Nanobody design against a VapC45 PIN-like domain protein from Acetobacteraceae

Target sequence: MRFVFDENHPPILARVVAPLGELDGHNVTSVRDLGIAGMKDVELFGVLVDDTVRTVLLTTDKAMSRRQHEVAAIRDTGAIVVVGCKGWNQQGDVIERARHLVWWWPMMVQCAGNADRGSFLELPWSSKVAMLKRWRA

Starting nanobody, numbered sequentially like the target: QVQLVESGGGLVRPGGSLRLSCAASGSTLTAAVMGWYRQAPGKQRELVARITKGGNTEYADSVKGRFTISRDNAKNAVYLQMNSLKPEDTAVYYCNALFRGSGIYAYWGQGTQVTVSS

Backbone model:
Amino acid sequence: MRFVFDENHPPILARVVAPLGELDGHNVTSVRDLGIAGMKDVELFGVLVDDTVRTVLLTTDKAMSRRQHEVAAIRDTGAIVVVGCKGWNQQGDVIERARHLVWWWPMMVQCAGNADRGSFLELPWSSKVAMLKRWRA
Amino acid sequence: QVQLVESGGGLVRPGGSLRLSCAASGSTLTAAVMGWYRQAPGKQRELVARITKGGNTEYADSVKGRFTISRDNAKNAVYLQMNSLKPEDTAVYYCNALFRGSGIYAYWGQGTQVTVSS
């Protein structure tokens, strides 16, 4: 699978988990490191998503709330969207968020790999790893 | 493996023109996006222009109407025609190319200096 962190996540989060993804043949990057930050969603998903390799976009609840009217269009691209829960950037510093991401990484990969194309999944701020639930605005 | 080489930078007077060129080598894939970024001393790297494989373009507001991006998909080459150059356009210009295959990868050139001075 391809994992792409959007501009709502610091690029360091993608860089921290990229070696873990590579162990299982997954590619992990960010829109900032790709040089496509700020690209409009229509073009962004056209660049990131095809029907040959499952693509997972990592974003936040706040970012998805700002583009709630685009959820149906994003779903139609067939991307899997993993949404950091409400208040994600307020839960801890970047180191704490990196540790949380590493802790949840295997479950997130499993859920994203098994999800229907166009699914929206929530990544909670919890120490108890469980299957990701459907994200609701 | 993938290498980007910029050319066409230099010293020019205000109001002058330059044409930057960049070609990607080491891939059989056509780049999904190619673009130009610039970095002036003491400033962050900023987008100047980018162009998708399908020909869709985006420009920074500061260069709209003066700069034109184009590409040759067969050569994996991207070009930036810079007209009506101003001193504030002085920067190192970096080529960027994004490839989509089994993963998504971006490559960056080493940069070419553009200096606009009287």
């Amino acid at each position: 699978m391809r994992f792409v962190f959007d501009e709502n996540h610091p690029p360091i989060l993608a860089r921290v988990v990229a070696p873990l993804g590579e162990l299982d043949g997954h590619n992990v990057t960010s829109v900032r490191d790709l040089g496509i930050a700020g690209m409009k969603d229509v073009e962004l998903f056209g660049v990131l998503v095809d029907d040959t390799v499952r693509t997972v976009l990592l974003t936040t609840d706040k970012a998805m709330s700002r583009r709630q009217h685009e959820v149906a269009a994003i779903r139609d691209t067939g991307a899997i969207v993993v949404v950091g829960c409400k208040g994600w950037n307020q839960q801890g510093d970047v180191i704490e968020r990196a540790r949380h991401l590493v802790w949840w990484w295997p479950m997130m990969v499993q859920c994203a790999g098994n999800a229907d194309r166009g699914s929206f999944l929530e990544l909670p701020w919890s120490s108890k790893v469980a299957m990701l639930k459907r994200w609701r605005a | 493996q993938v290498q980007l080489v910029e050319s066409g930078g230099g010293l020019v007077r205000p109001g002058g023109s330059l044409r930057l060129s960049c070609a990607a080598s080491g891939s059989t894939l056509t780049a999904a996006v190619m673009g130009w970024y610039r970095q002036a001393p003491g400033k962050q790297r900023e987008l100047v222009a980018r162009i998708t494989k399908g020909g869709n373009t985006e420009y920074a507001d500061s260069v709209k109407g003066r700069f034109t991006i184009s590409r040759d998909n067969a050569k994996n080459a991207v070009y930036l025609q810079m007209n009506s150059l101003k001193p504030e356009d002085t920067a190192v210009y970096y080529c960027n190319a994004l490839f989509r295959g089994s993963g998504i990868y971006a490559y960056w050139g080493q940069g070419t200096q553009v200096t606009v001075s009287s």

The target site combines hydrophobic Leu34, Ile36, Met39, Val47 and Leu48, exposed backbone around Gly35, and polar Arg2, Asn27, Glu43 and Asp50. The nanobody binder meets it with all three CDR loops and some framework. Structures and effects are all computed, with each outcome reflecting a model's judgement of the interface rather than a measurement. Each round is compared with the parent sequence, the best design up to that point.

Q: What does N56S+S102P do?

A: It ranks about level, and the parent sequence stays. In CDR2, Ser56 keeps the hydrogen bond Asn56 makes to target Glu43, though it loses the packing. In CDR3, proline only grazes the target, as Ser102 does. A small polar group seems sufficient at 56.

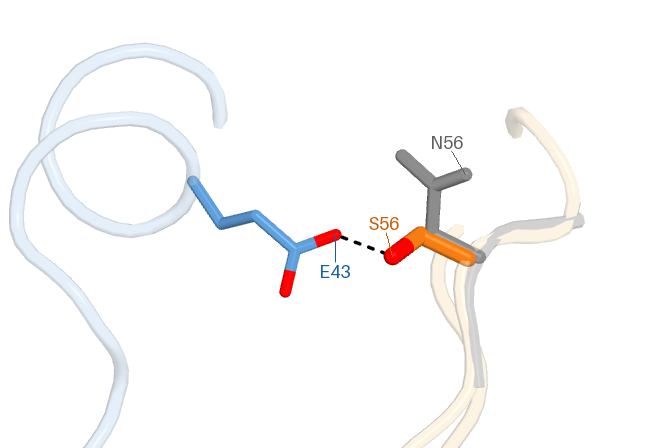
N56S beside target Glu43, with the old side chain gray, the new one orange and target residues blue. Here and below, any dashes link polar atoms that lie close in one sampled model; only those that persist from model to model count as bonds in the text.

Q: How does L98Y+R100Y+Y105D fare?

A: It ranks far lower, with no reliable pose. All three changes lie in CDR3. In the parent sequence, Leu98 packs against target Leu34, Ile36 and Val47, and Tyr105 against target Asn27. Arg100 forms a salt bridge with target Asp50 and hydrogen bonds to the Gly46 and Val47 backbone. Tyrosine cannot supply that charge, which may be part of the cost.

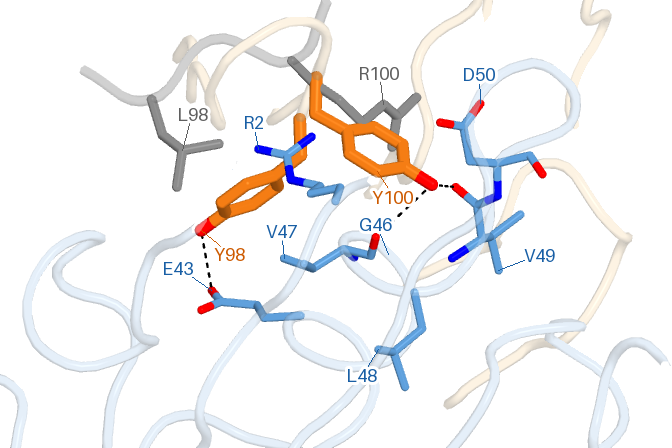
R100Y and L98Y near target Arg2, Val47 and Asp50.

Q: And G103P+I104Q?

A: The pair comes out far behind in the prediction, without a dependable placement. Ile104 in CDR3 rests on target Arg2, Leu34 and Leu48, and its backbone hydrogen bonds to Asn27. Glutamine brings a polar amide to that greasy patch, while proline may restrict the loop at the lightly touching Gly103.

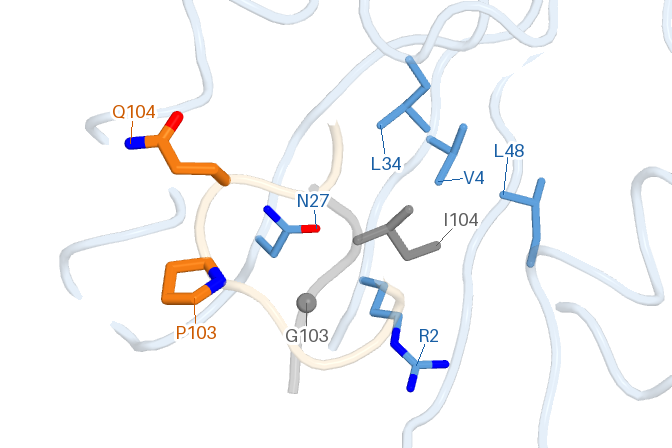
I104Q and G103P overlaid on the parent's pose, near target Asn27, Leu34 and Leu48.

Q: What follows from R50L+G103D?

A: The design ranks lower. Leu50 in CDR2 still packs on target Ile36 and Met39, but lacks arginine's hydrogen bonds to the Gly35 and Ala37 backbone. Asp103 now packs against target Asn27, and binder Glu58 and Arg100 each gain a contact. These gains apparently fail to offset the lost bonds.

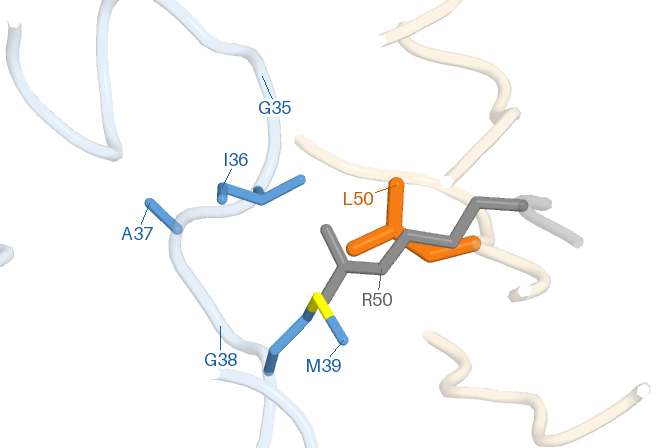
R50L beside target residues Gly35 through Met39.

Q: Where does S102T+I104G land?

A: It ranks much lower, and the pose is uncertain. Threonine is a mild change at a position that scarcely meets the target. Glycine removes the whole side chain covering target Leu34 and Leu48, making it the likelier cause.

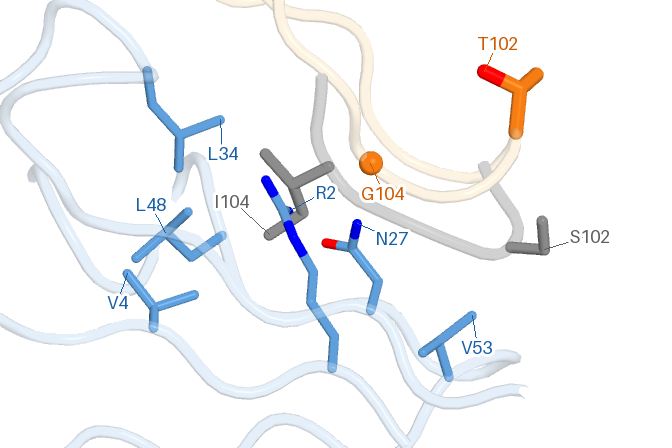
I104G and S102T near target Arg2, Leu34 and Leu48.

Q: What about I104L+A106I?

A: This pair ranks higher and becomes the parent sequence. Leu104 retains isoleucine's packing and its backbone bond to target Asn27. Ile106, also in CDR3, touches target Leu34 as alanine does, but offers more hydrophobic surface, which may improve the fit. The gain comes even though framework Tyr37 and Trp108 stop packing on target Gly35, and Leu98 on target Val47.

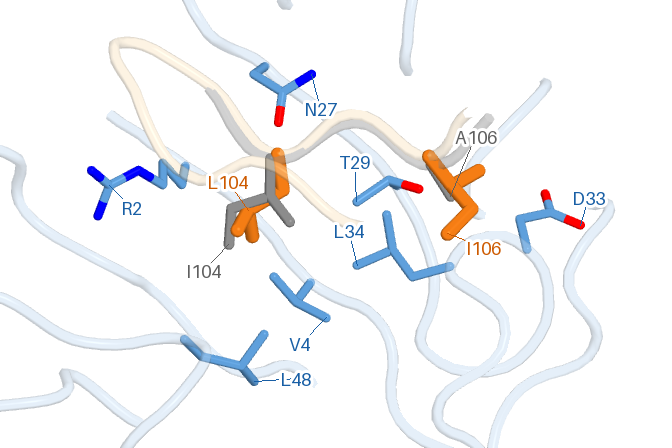
I104L and A106I near target Asn27, Leu34 and Leu48.

Q: How does A32D+G101T compare?

A: It comes out ahead in the prediction, and both changes carry forward. In CDR1, Ala32 brushes target Val47, whereas Asp32 has no consistent partner. In CDR3, Thr101 keeps glycine's backbone hydrogen bond to target Arg2. The contacts do not explain the gain, though threonine might steady the loop.

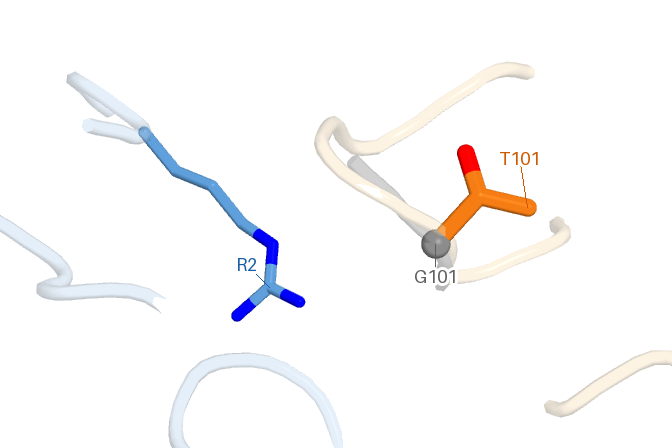
G101T beside target Arg2.

Q: What happens with V33Q+Y105F+I106L?

A: The design falls far behind in the prediction, with no trustworthy pose. Val33 in CDR1 packs among target Ile36, Met39 and Val47, a hydrophobic setting that probably suits glutamine poorly. Tyr105 now only skims the target, and its change is conservative. Leucine at 106 alters the shape presented to target Leu34 and could also contribute.

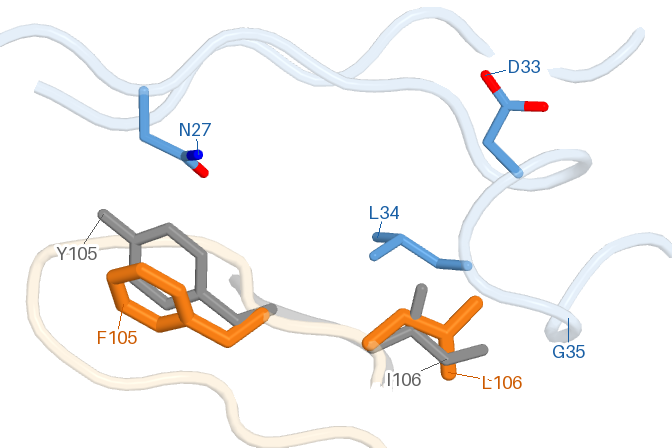
I106L and Y105F overlaid on the parent's pose, near target Asn27 and Leu34.

Q: And V33Y+R50Y+G103S?

A: It ranks far lower and cannot be placed confidently. Binder Val33 and Arg50 both lean on target Ile36 and Met39, so two aromatic rings may crowd that spot. Arginine's bonding group goes too, while Ser103 replaces a glycine with little contact.

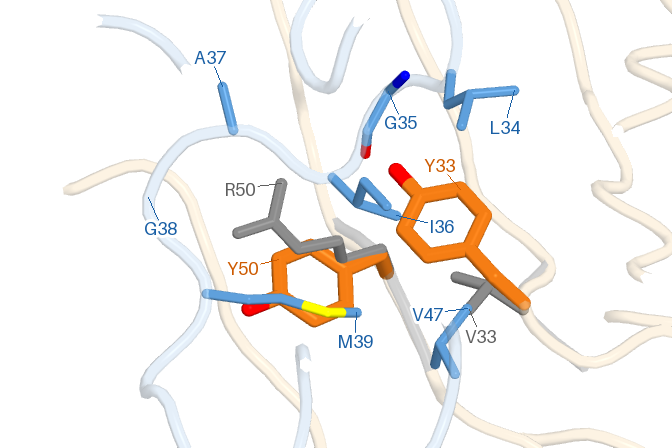
R50Y and V33Y overlaid on the parent's pose, near target Ile36, Met39 and Val47.

Q: What does D32N+E58D+S102R do?

A: The trio ranks higher and forms the new parent sequence. Position 32 still has no steady contact, and shortening Glu58 in CDR2 removes a faint touch on target Gly38 and Met39. Arg102 gains a hydrogen bond to target Arg2 that serine lacks. This bond uses the binder's backbone, so any benefit may reflect loop positioning rather than charge.

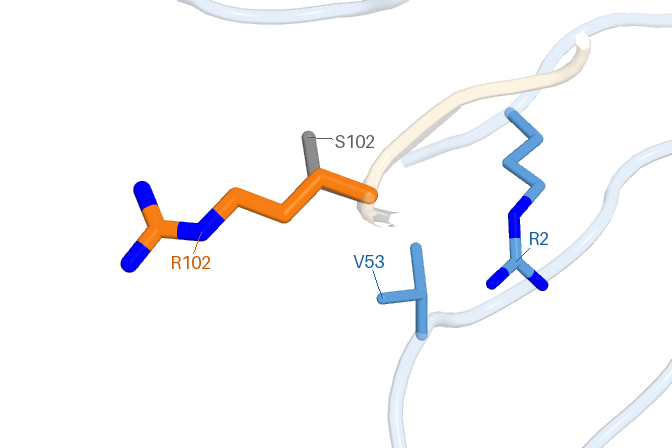
S102R near target Arg2 and Val53.

Q: How does R102E+L104H fare?

A: It comes out far behind in the prediction, and no firm pose emerges. Glutamate might seem a natural partner for target Arg2, but the existing bond at 102 comes from the backbone. Histidine replaces Leu104's packing on target Arg2 and Leu34 with a polar ring, which may outweigh any attraction.

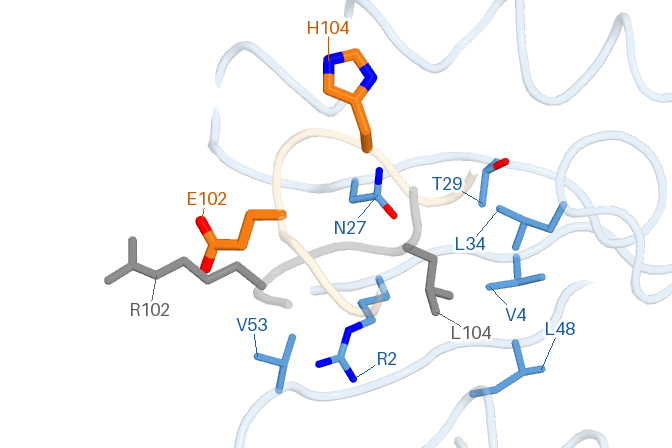
L104H and R102E overlaid on the parent's pose, near target Arg2, Asn27 and Leu34.

Q: What about L98W+R102Y?

A: The pair ranks much lower, with an unreliable pose. Leu98 fits against target Leu34 and Ile36, where tryptophan may be too bulky. Tyr102 could also disturb the backbone bond to target Arg2.

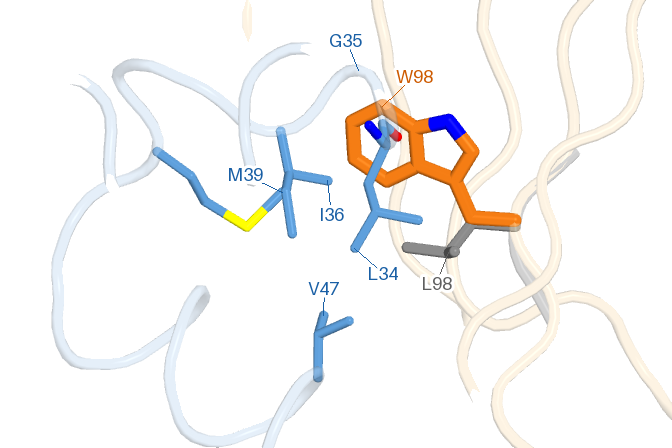
L98W overlaid on the parent's pose, near target Leu34 and Ile36.

Q: Where does N56S+L98I+T101N land?

A: It ranks far lower, lacking a credible placement. Ser56 keeps its bond to target Glu43 in round 1, so suspicion falls on the other changes. Isoleucine branches closer to the backbone than Leu98 and may fit target Leu34 and Ile36 less well. Asn101 could shift the loop beside target Arg2.

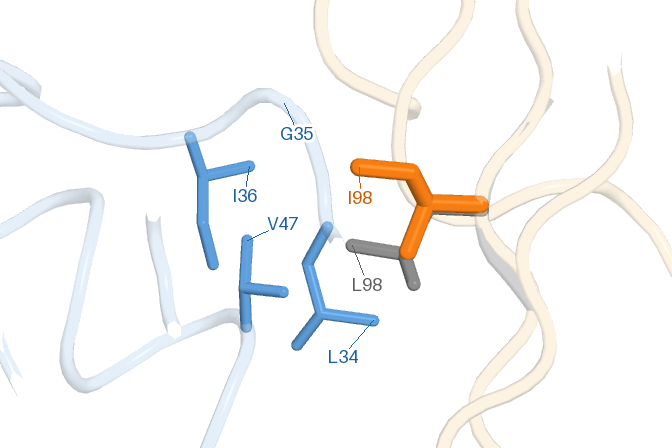
L98I overlaid on the parent's pose, near target Leu34 and Ile36.

Q: What follows from G103L+L104R?

A: The design comes out far behind in the prediction, and its pose shifts. Leu103 gains packing on target Met1 and Asn27. Arg104, however, loses leucine's packing on target Arg2 and Leu34 and its backbone bond to Asn27, which it now only grazes. Binder Val33 also leaves target Met39, and binder Arg100 leaves target Arg2. A positive charge seems ill suited to this hydrophobic spot beside another arginine.

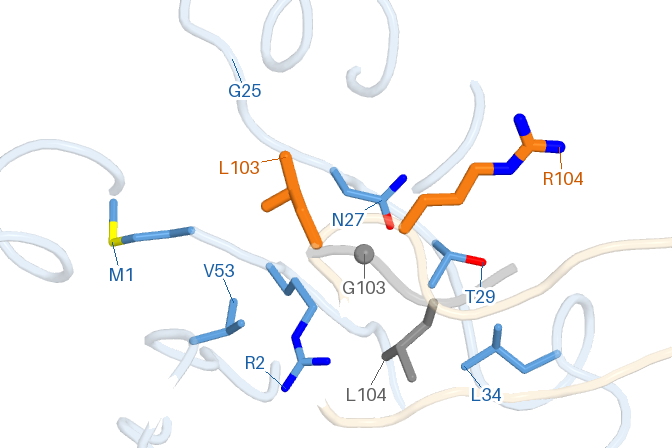
L104R and G103L near target Met1, Arg2, Asn27 and Leu34.

Q: And N56P+L98K?

A: It ranks far lower, with no dependable pose. Proline cannot donate Asn56's hydrogen bond to target Glu43, and lysine brings charge to hydrophobic target Leu34 and Ile36. Either could be responsible.

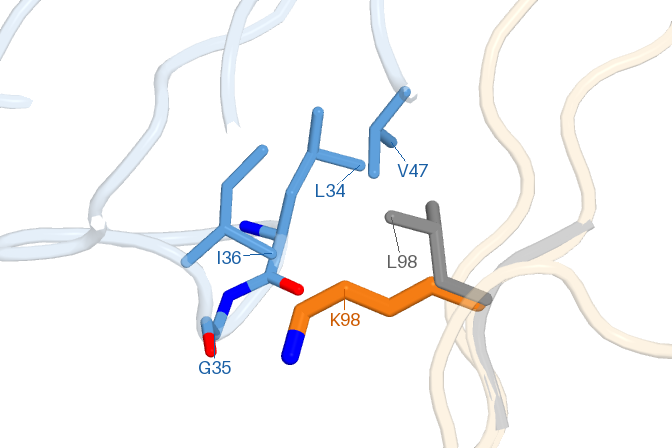
L98K overlaid on the parent's pose, near target Leu34 and Ile36.

Q: How does V33F+D58I compare?

A: The prediction puts it far behind. Phe33 keeps valine's contacts with target Ile36 and Val47 but loses Met39, while Ile58 newly packs on target Glu43. Binder Arg50 gains a salt bridge to Glu43, giving up its packing on Ile36 and its bonds to the Gly35 and Ala37 backbone. As in round 4, losing those bonds accompanies a drop, and the larger ring may be displacing the arginine.

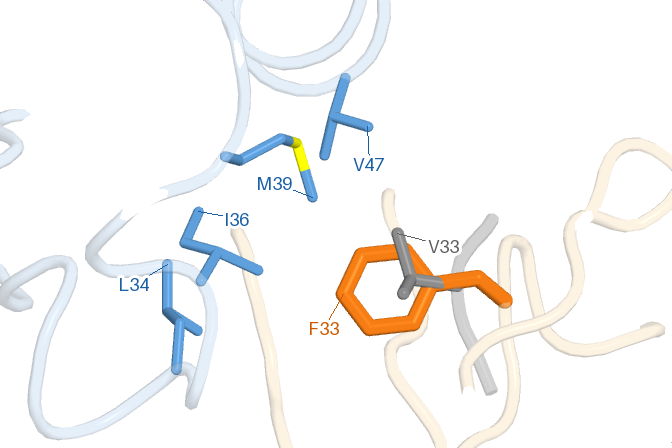
V33F near target Ile36, Met39 and Val47.

Q: What happens with V33L+R102Y+L104D?

A: It ranks much lower, and its placement is uncertain. Aspartate puts a charge where Leu104 covers target Leu34. Leu33 adds bulk against target Ile36, Met39 and Val47, and Tyr102 may upset the bond to target Arg2. Their separate effects are unknown.

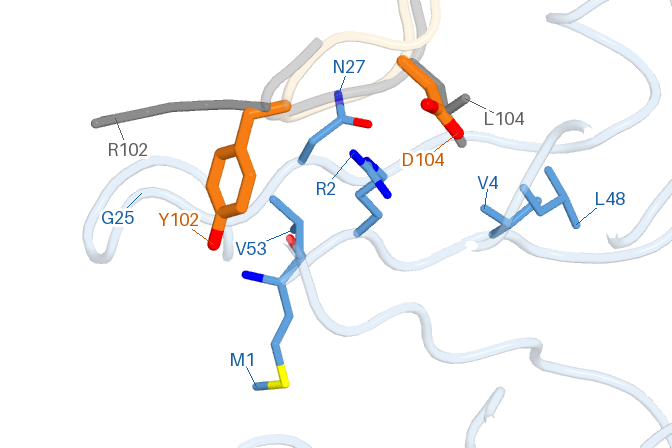
L104D and R102Y overlaid on the parent's pose, near target Arg2, Asn27 and Leu48.

The best design overall comes from round 10 and carries A32N+E58D+G101T+S102R+I104L+A106I. It ranks far higher than the start, with a confidently predicted interface.

Final nanobody: QVQLVESGGGLVRPGGSLRLSCAASGSTLTANVMGWYRQAPGKQRELVARITKGGNTDYADSVKGRFTISRDNAKNAVYLQMNSLKPEDTAVYYCNALFRTRGLYIYWGQGTQVTVSS

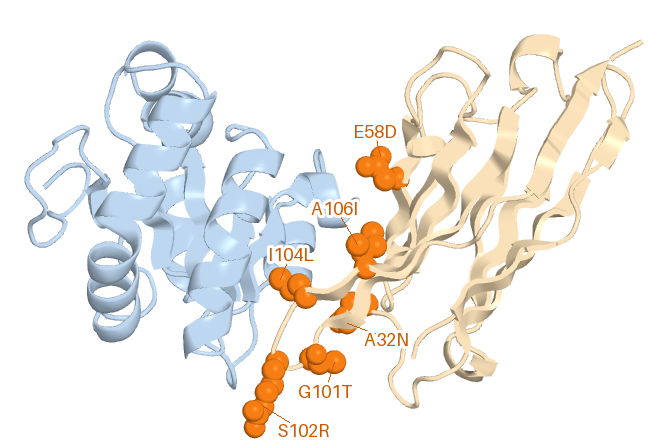
The final complex, target pale blue and binder pale orange, with side chains that differ from the start as orange spheres.

Every round combines changes, so single-position preferences remain inferences. The predictions favor aliphatic binder side chains on the target's hydrophobic patch: Val33 against Ile36, Met39 and Val47, Leu98 against Leu34 and Ile36, and Leu104 and Ile106 against Leu34. Isoleucine also serves at 104.

Around that patch, they favor binder Arg50 and Tyr37 bonding to the target backbone near Gly35, Arg100 pairing with target Asp50, and a small hydrogen-bond donor at 56 for target Glu43. The CDR3 backbone should reach target Arg2 from 101 and 102, and target Asn27 from 104.

They disfavor glycine, polar or charged residues at 104, larger side chains at 33, replacing Leu98 even with isoleucine, and trading Arg50's bonds to the target backbone for contacts elsewhere.